# Reshaping a nanobody against a Brachionus glutaredoxin domain

The surface our nanobody covers is a stretch of beta strand flanked by helices, with hydrophobic side chains across its middle and charged ones around the rim. It belongs to a glutaredoxin domain-containing protein from Brachionus.

Target: MGASFNKSEITQNSTTNLYEDFIQKTVNSNKIVVFSKTNCSYCTRAKALLSDLNLEYNTIELDRNEQCPESNCQSLIKSLVYQTRIRTVPQIFINGQLIGGYTDLESMSRDKQKFQEFLNKKN

Starting nanobody: QVQLAESGGGLVQPGGSLRLSCSASGGYSIINKMGWYRQAPGKQRELVASIKMLFKIKTNYADSVKGRFTISRDNVEKRVYLEMNNLKPEDTAVYYCNAESAFGDYWGQGTQVTVSS

Predicted complex (target, then binder):
């Protein structure tokens, strides 16, 4: 339910998990993190949903090398897929926990009380 | 719907060992943490061990099992294991696999572990 990474972006090799620490620090230092591509329609919909809920979020645009550590989005994508086992964008983290993609966020947000309890949960 | 299947329980003498296994299947919920809880007759369910499923391995153990039990994971197979060594009669309980997700917790049906002399 989102834009798929191509085969070269997810091929496993000796540098597959190079950015585990970067990802972990990023998702633990920011309440909401969306790993995204700028031309992904489900990524746009996820951001719109978060904005409609008056939630601030941080993005990492995986098609903008300058936004990735050492200007290397390809390696960041490999690490992200290695960690989450999700081969698509968006990938959404709240309070350091992986939610999933747009469909998962939409589904979770429909139960406003449960979602608010989750948002207030300490990491 | 995430479904958890436990295996490896049974009857063992004091000082013996067992290895519990739990696998997650079905559903498309993301599992962030897995672990084992146990409940002896007349007692409340208590945490035995837990392990984060994402990023660096981070484990937590109940004091009563530290040094005797080891939790480990296989992220590819979505499985967790509990190696139980030097078992004591007080370890007798039904052991439940637990998985935590953003949508809530999932529980297995439980597997009986009985340690008797």
């Amino acid at each position: 339910m989102g834009a798929s990474f191509n085969k070269s972006e997810i091929t496993q090799n000796s540098t597959t998990n190079l950015y585990e620490d970067f990802i972990q620090k990023t998702v633990n230092s920011n309440k909401i993190v969306v790993f995204s591509k700028t031309n992904c329609s489900y990524c746009t919909r996820a951001k719109a949903l978060l904005s409609d809920l008056n939630l601030e979020y941080n993005t990492i645009e995986l098609d903008r090398n300058e936004q990735c550590p050492e200007s290397n989005c390809q390696s960041l994508i490999k690490s992200l897929v290695y960690q989450t086992r999700i081969r698509t964008v968006p990938q959404i983290f709240i309070n350091g926990q992986l939610i999933g993609g747009y469909t998962d966020l939409e589904s979770m947000s429909r139960d406003k009380q449960k979602f608010q309890e989750f948002l207030n949960k300490k990491n | 719907q995430v479904q958890l299947a436990e295996s490896g329980g049974g009857l063992v003498q004091p000082g013996g060992s067992l290895r519990l296994s739990c696998s997650a299947s079905g559903g498309y919920s993301i599992i962030n943490k897995m672990g084992w809880y146990r409940q002896a007759p007349g007692k409340q369910r208590e945490l035995v061990a837990s392990i984060k499923m994402l990023f660096k391995i981070k484990t937590n153990y109940a004091d009563s099992v530290k040094g005797r039990f080891t939790i480990s994971r296989d992220n590819v197979e979505k499985r967790v294991y509990l190696e139980m060594n030097n078992l004591k009669p007080e370890d007798t309980a039904v052991y439940y696999c637990n998985a935590e997700s953003a949508f809530g917790d999932y529980w297995g049906q439980g597997t009986q572990v009985t340690v008797s002399s």

Every structure and binding effect here is predicted by computation, and none is measured in a laboratory. Numbering runs sequentially along each chain, without an antibody numbering scheme.

At the outset, the binder's CDR1 loop lies against target Gln97 and Leu98. CDR2 reaches the target helix carrying Ile23 and Val27, while CDR3 rests on target Met108 and Phe118. Each round makes substitutions in the best binder so far, which we call the baseline.

## Round 1: Ser101Lys and Phe103Asp

With Ser101Lys and Phe103Asp in CDR3, predicted affinity decreases. In the baseline, Ser101 only grazes target Gln97, while Phe103 lies against target Asp104 and Met108. The variant cannot be placed reliably, but trading a ring for a carboxylate beside an acidic residue is plausibly unfavorable. The lysine may contribute too, and we keep neither.

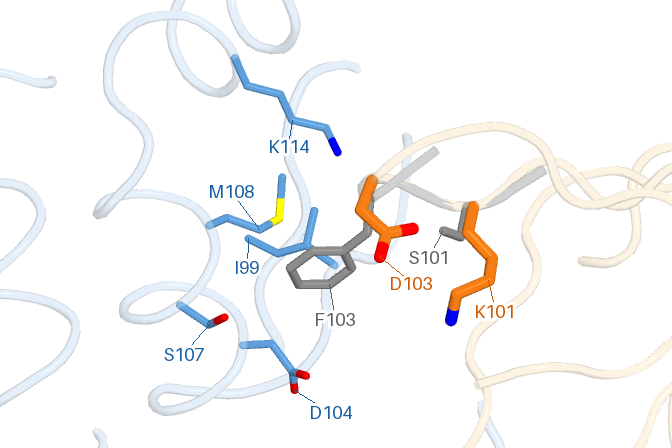
Ser101Lys and Phe103Asp, with old side chains in gray, new ones in orange, and target residues including Asp104, Met108 and Lys114 in blue. Each close-up shows one of several predicted models, with close polar atoms joined by dashes; the description keeps to bonds found in a majority of the models.

## Round 2: Phe103Met

Phe103Met alone is expected to make a stronger binder, and it enters the baseline. The phenylalanine packs against target Asp104 and Met108 and makes a backbone hydrogen bond to target Lys114, whereas the methionine merely brushes target Ser107 and Lys114. A flexible hydrophobic chain may be easier to accommodate, but the contacts do not explain the gain.

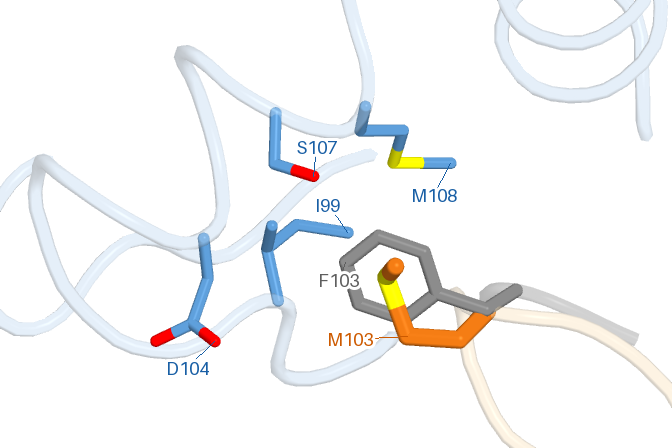
Phe103Met beside target Ile99, Asp104, Ser107 and Met108.

## Round 3: Tyr28His, Ile30Phe and Phe55Asn

We combine Tyr28His, Ile30Phe and Phe55Asn, and predicted affinity decreases sharply. In CDR1, Tyr28 has no consistent partner and Ile30 touches target Leu98. In CDR2, Phe55 sits in a pocket formed by target Ile23, Gln24, Val27, Gln83 and Phe93. A small, polar asparagine probably fills it poorly, though we have no dependable model of the variant. The baseline stands.

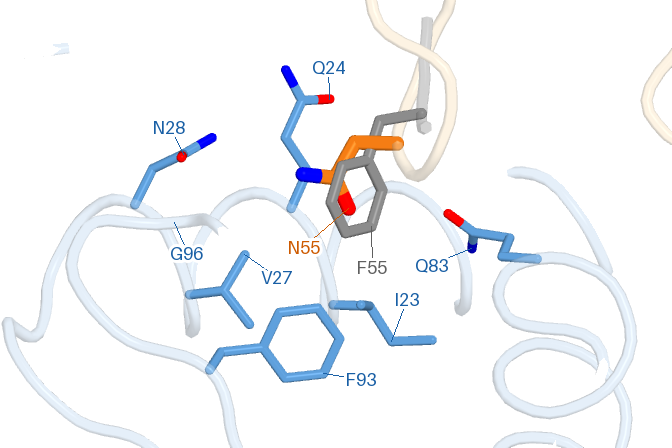
Phe55Asn among target Ile23, Gln24, Val27, Gln83 and Phe93.

## Round 4: Ile30Val and Ala102Pro

Ile30Val and Ala102Pro leave predicted affinity essentially unchanged. Binder Val30 keeps the contact with target Leu98 and adds Ile99. Binder Pro102 also reaches target Ile99 and keeps Met108, but gives up the alanine's contact with Phe118. Elsewhere, binder Leu54 gains target Thr84. This looks like an even exchange of packing, and the pair is not adopted.

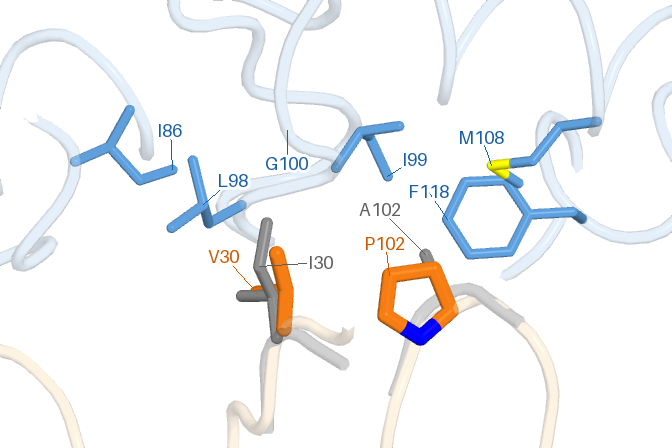
Ile30Val and Ala102Pro with target Leu98, Ile99, Met108 and Phe118.

## Round 5: Tyr28Trp, Ile30Val and Phe55Arg

The design with Tyr28Trp, Ile30Val and Phe55Arg is expected to be a much weaker binder, so we drop it. No convincing complex emerges. Valine at binder position 30 is tolerated in round 4, which points toward the other substitutions. Arginine would bring a charge to where the binder's ring meets target Ile23, Val27 and Phe93, although the bulky tryptophan could also interfere.

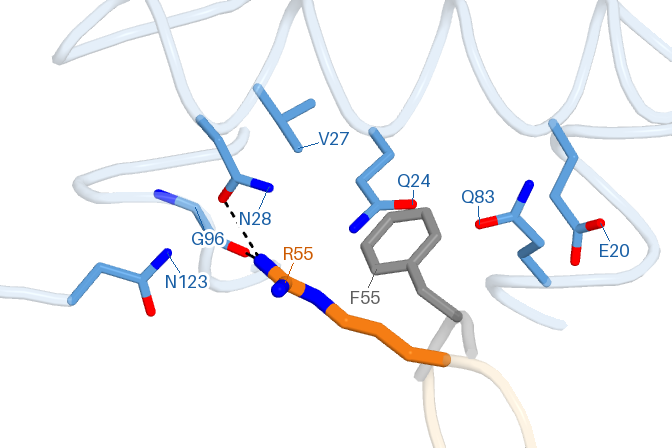
Phe55Arg near target Glu20, Gln24, Val27 and Gln83.

## Round 6: Tyr28Phe, Ile30Val and Asn32Asp

Tyr28Phe, Ile30Val and Asn32Asp, all in CDR1, bring a large decrease in predicted affinity. Binder Asn32 normally rests on target Gln97 and hydrogen-bonds to the backbone of target Leu98. Aspartate has a similar shape, but it is charged and lacks the amide's hydrogen-bond donor, so it may suit this strand badly. With the variant's position uncertain, that remains an inference. The baseline stays.

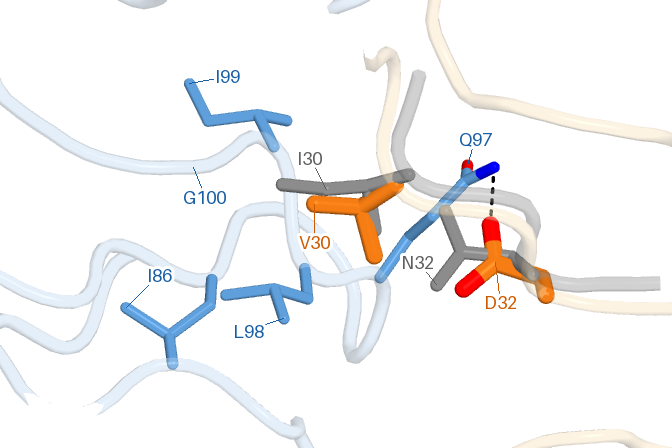
Ile30Val and Asn32Asp along target Gln97, Leu98 and Ile99.

## Round 7: Leu54Tyr and Ala102Ser

Pairing Leu54Tyr with Ala102Ser is expected to give a far weaker binder, and neither is kept. Both replace nonpolar contacts: Leu54 in CDR2 leans on target Leu98, and Ala102 in CDR3 on target Met108 and Phe118. Tyrosine may crowd the first site, and serine may bury an unpaired hydroxyl in the second. The modelled complex is too uncertain to confirm either idea.

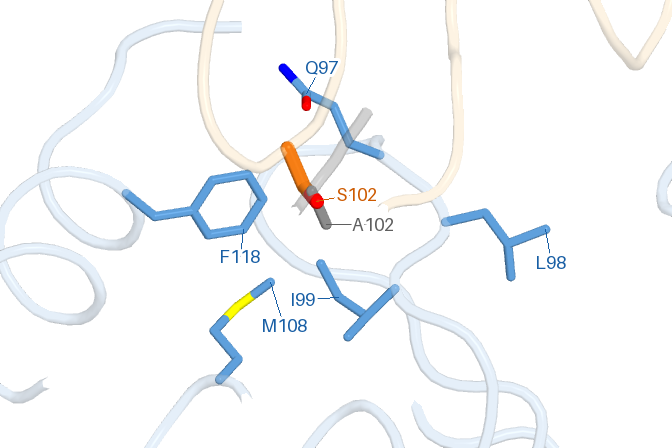
Ala102Ser beside target Ile99, Met108 and Phe118.

## Round 8: Ser29Phe, Ile30Val and Ala102Pro

With Ser29Phe, Ile30Val and Ala102Pro, predicted affinity increases greatly, and all three join the baseline. Binder Val30 again adds target Ile99 to Leu98, and binder Pro102 now reaches target Ile99 while retaining both Met108 and Phe118.

Only Ser29Phe separates this design from round 4, so in this background it makes the difference. Yet neither serine nor phenylalanine there touches the target consistently. Instead, binder Tyr28 gains packing on target Ile86, and binder Leu54 on target Gln83 and Thr84. The ring may act indirectly, by shaping the loops.

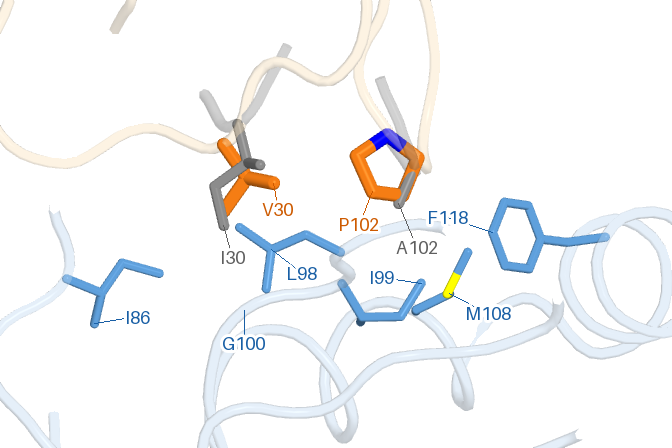
Ile30Val and Ala102Pro amid target Ile86, Leu98, Ile99, Met108 and Phe118.

## Round 9: Tyr28Leu, Asn32Tyr and Phe55Tyr

Next come Tyr28Leu, Asn32Tyr and Phe55Tyr, and predicted affinity decreases steeply. Binder Tyr28 by now packs against target Ile86 and Asp104 and hydrogen-bonds to the latter, which a leucine side chain cannot do. The other substitutions put bulk against the target strand and a hydroxyl into the pocket. Any of these could explain why the variant finds no clear placement. We carry none forward.

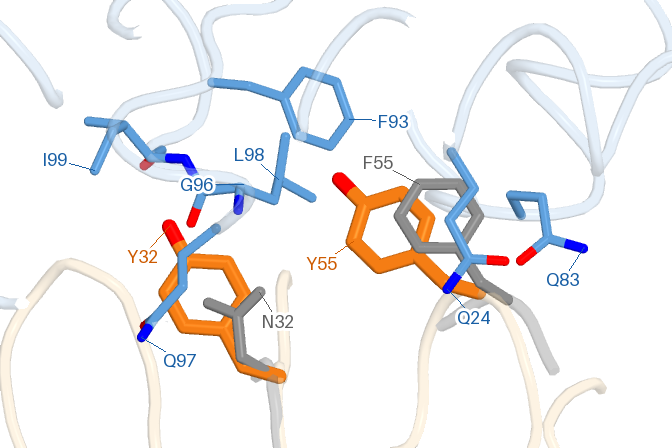
Asn32Tyr and Phe55Tyr, overlaid on the earlier design's pose, near target Gln24, Phe93, Gln97 and Leu98.

## Round 10: Leu54Tyr and Phe55Tyr

Leu54Tyr with Phe55Tyr is expected to make a much weaker binder, leaving the baseline as it is. Binder Leu54 now nestles among target Gln83, Thr84, Phe93 and Leu98, sharing partners with binder Phe55. Two tyrosines may be too large and polar for that shared space, though no trustworthy structure shows it.

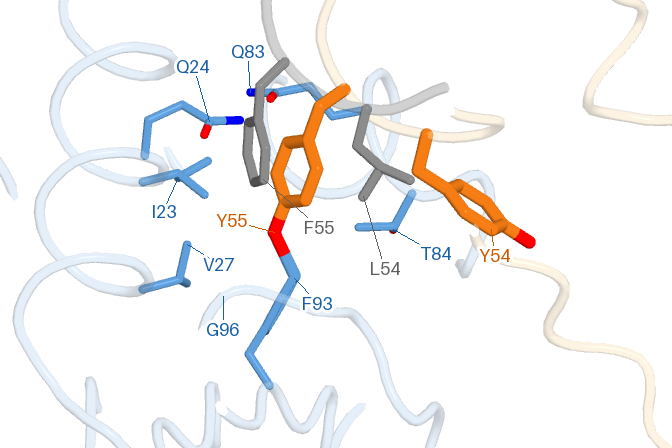
Leu54Tyr and Phe55Tyr with target Ile23, Val27, Gln83, Thr84 and Phe93.

## Round 11: Lys56Tyr and Pro102Val

After Lys56Tyr and Pro102Val, predicted affinity decreases greatly, and we discard both. Binder Lys56 forms a salt bridge with target Asp21 and a backbone hydrogen bond to target Glu20, and tyrosine cannot supply the charge. Branched valine may also fit poorly where the proline meets target Ile99, Met108 and Phe118. The new contacts are unresolved, and the two effects cannot be separated.

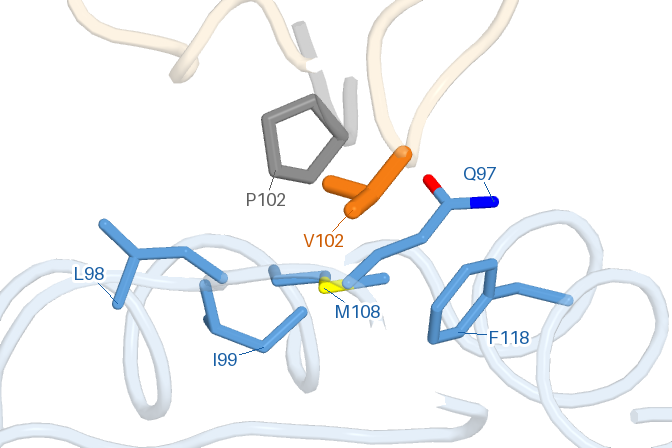
Pro102Val facing target Ile99, Met108 and Phe118.

## Round 12: Val30Lys, Lys56Arg and Met103Leu

The variant carrying Val30Lys, Lys56Arg and Met103Leu is expected to be a far weaker binder and is set aside. Arginine preserves the charge facing target Asp21, and leucine stays hydrophobic where binder Met103 now meets target Met108. The lysine is the more drastic change, placing a charge against target Leu98 and Ile99. Without a credible bound structure, it is only the leading suspect.

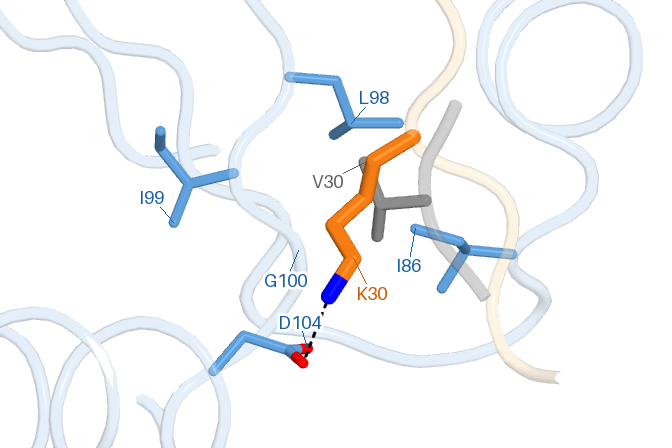
Val30Lys near target Ile86, Leu98, Ile99 and Asp104.

## Round 13: Leu54Gln and Phe55Tyr

When we try Leu54Gln and Phe55Tyr, predicted affinity decreases sharply, so the baseline holds. Both original side chains touch target Gln83 and Phe93, and both replacements add polar groups that may be costly to bury there. The variant has no well-defined binding position. Phe55Tyr again comes with another substitution, so its own cost is unknown.

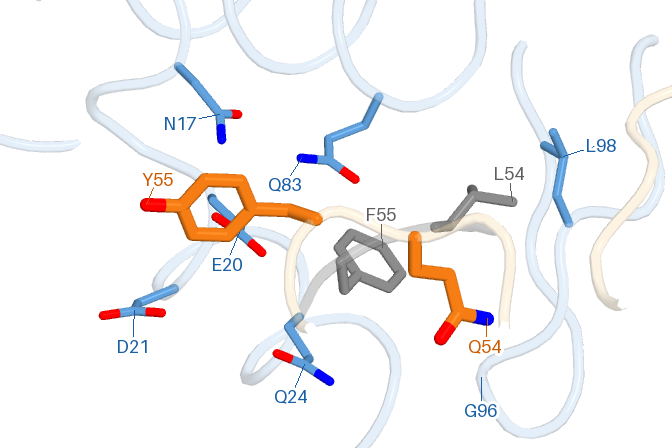
Leu54Gln and Phe55Tyr, superimposed on the earlier design's pose, with target Glu20, Gln24, Gln83 and Leu98.

## Round 14: Val30Pro, Asn32Met and Phe55Val

Together, Val30Pro, Asn32Met and Phe55Val are expected to yield a much weaker binder, and none survives. Lacking a reliable complex, we reason from the baseline. Proline could distort CDR1, methionine cannot reproduce the asparagine's hydrogen bond to target Leu98, and valine, though hydrophobic, is probably too short to fill the pocket.

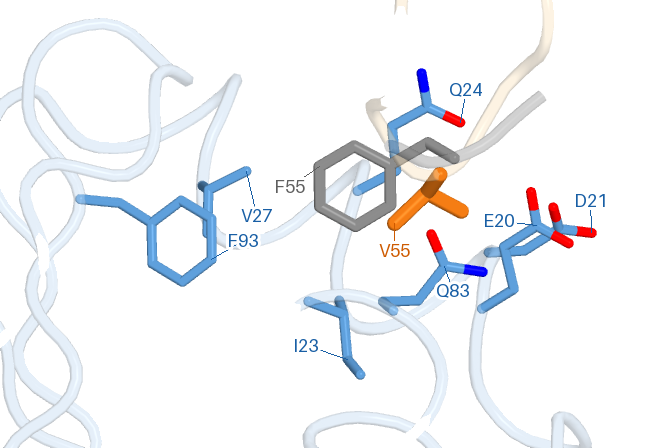
Phe55Val, placed on the earlier design's pose, among target Ile23, Val27, Gln83 and Phe93.

## Round 15: Ser101Gly and Pro102Gly

With Ser101Gly and Pro102Gly, predicted affinity increases, and the pair enters the baseline. Beforehand, binder Ser101 has no lasting contact, and binder Pro102 lies on target Ile99, Met108 and Phe118. Afterward, both glycines make backbone hydrogen bonds to target Gln97. Binder Met103 gains target Phe118 but loses its hydrogen bond to target Lys114, and binder Leu54 loses target Phe93.

Glycine allows backbone angles that other residues resist, which may let CDR3 settle against the strand while the methionine takes over some packing. The credit belongs to the two substitutions jointly.

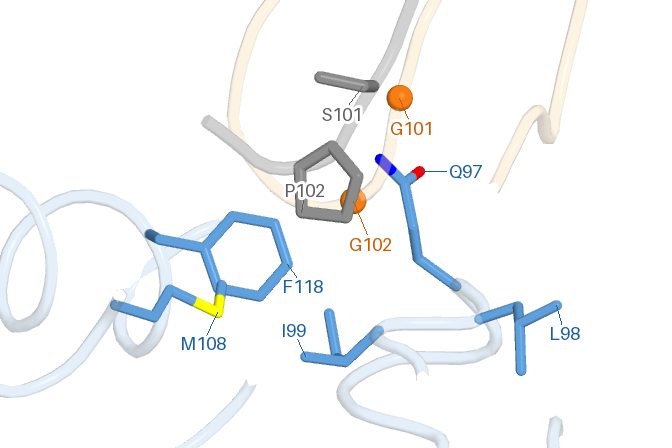
Ser101Gly and Pro102Gly beside target Gln97, Ile99, Met108 and Phe118.

## Round 16: Val30Pro, Phe55Leu and Glu100Asp

Val30Pro, Phe55Leu and Glu100Asp produce a large decrease in predicted affinity, and we retain the baseline. Binder Glu100 only skims target Gln97, whereas binder Val30 rests on target Leu98 and Ile99 and binder Phe55 fills the pocket. A kinked loop or the loss of the flat ring seems the likelier cause, but the variant's contacts cannot be established.

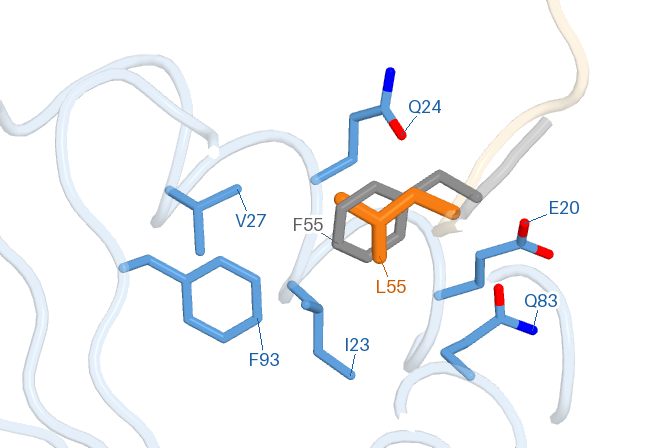
Phe55Leu among target Glu20, Ile23, Gln24, Val27, Gln83 and Phe93.

## The design with Ser29Phe, Ile30Val, Ser101Gly, Ala102Gly and Phe103Met

The best design comes from round 15 and is expected to be a much stronger binder than the starting nanobody. Its interface is modelled with confidence and extends to the framework, where binder Asn75 hydrogen-bonds to the backbone of target Gln83, and binder Val76 and Lys78 lie against target Arg85.

Final nanobody: QVQLAESGGGLVQPGGSLRLSCSASGGYFVINKMGWYRQAPGKQRELVASIKMLFKIKTNYADSVKGRFTISRDNVEKRVYLEMNNLKPEDTAVYYCNAEGGMGDYWGQGTQVTVSS

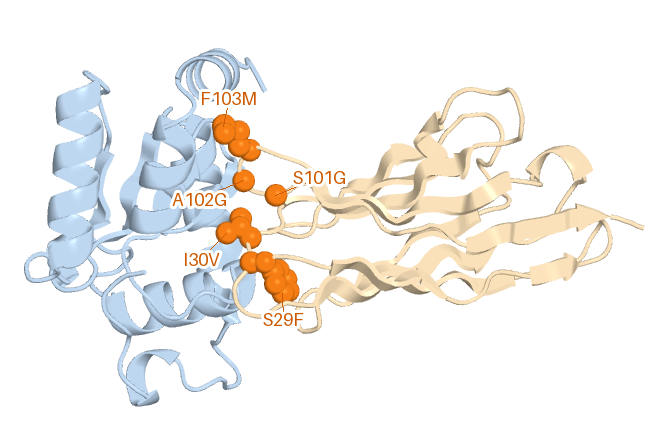
The whole final complex, with the target in pale blue, the binder in pale orange, and side chains that differ from the start as orange spheres.

## What this target wants from a binder

In CDR2, the predictions favor Phe55 in the pocket lined by target Ile23, Val27 and Phe93, with aliphatic Leu54 on target Leu98 and positive Lys56 facing target Asp21.

In CDR1, they favor a compact hydrophobic residue at position 30 against target Leu98 and Ile99, the Asn32 amide bonding to the strand's backbone, and Tyr28 spanning target Ile86 and Asp104. Binder Phe29 appears to help without steady contact of its own.

In CDR3, they favor glycines at 101 and 102, offering their backbone to target Gln97, followed by flexible, hydrophobic Met103 against target Met108, Lys114, Phe115 and Phe118.

The predictions argue against replacing binder Phe55, since every design that does so is expected to be a far weaker binder. They also disfavor changing binder Asn32, or placing polar groups at binder position 54, charge or proline at 30, and an acid at 103. These warnings all come from combined substitutions, so each remains an inference about the individual position.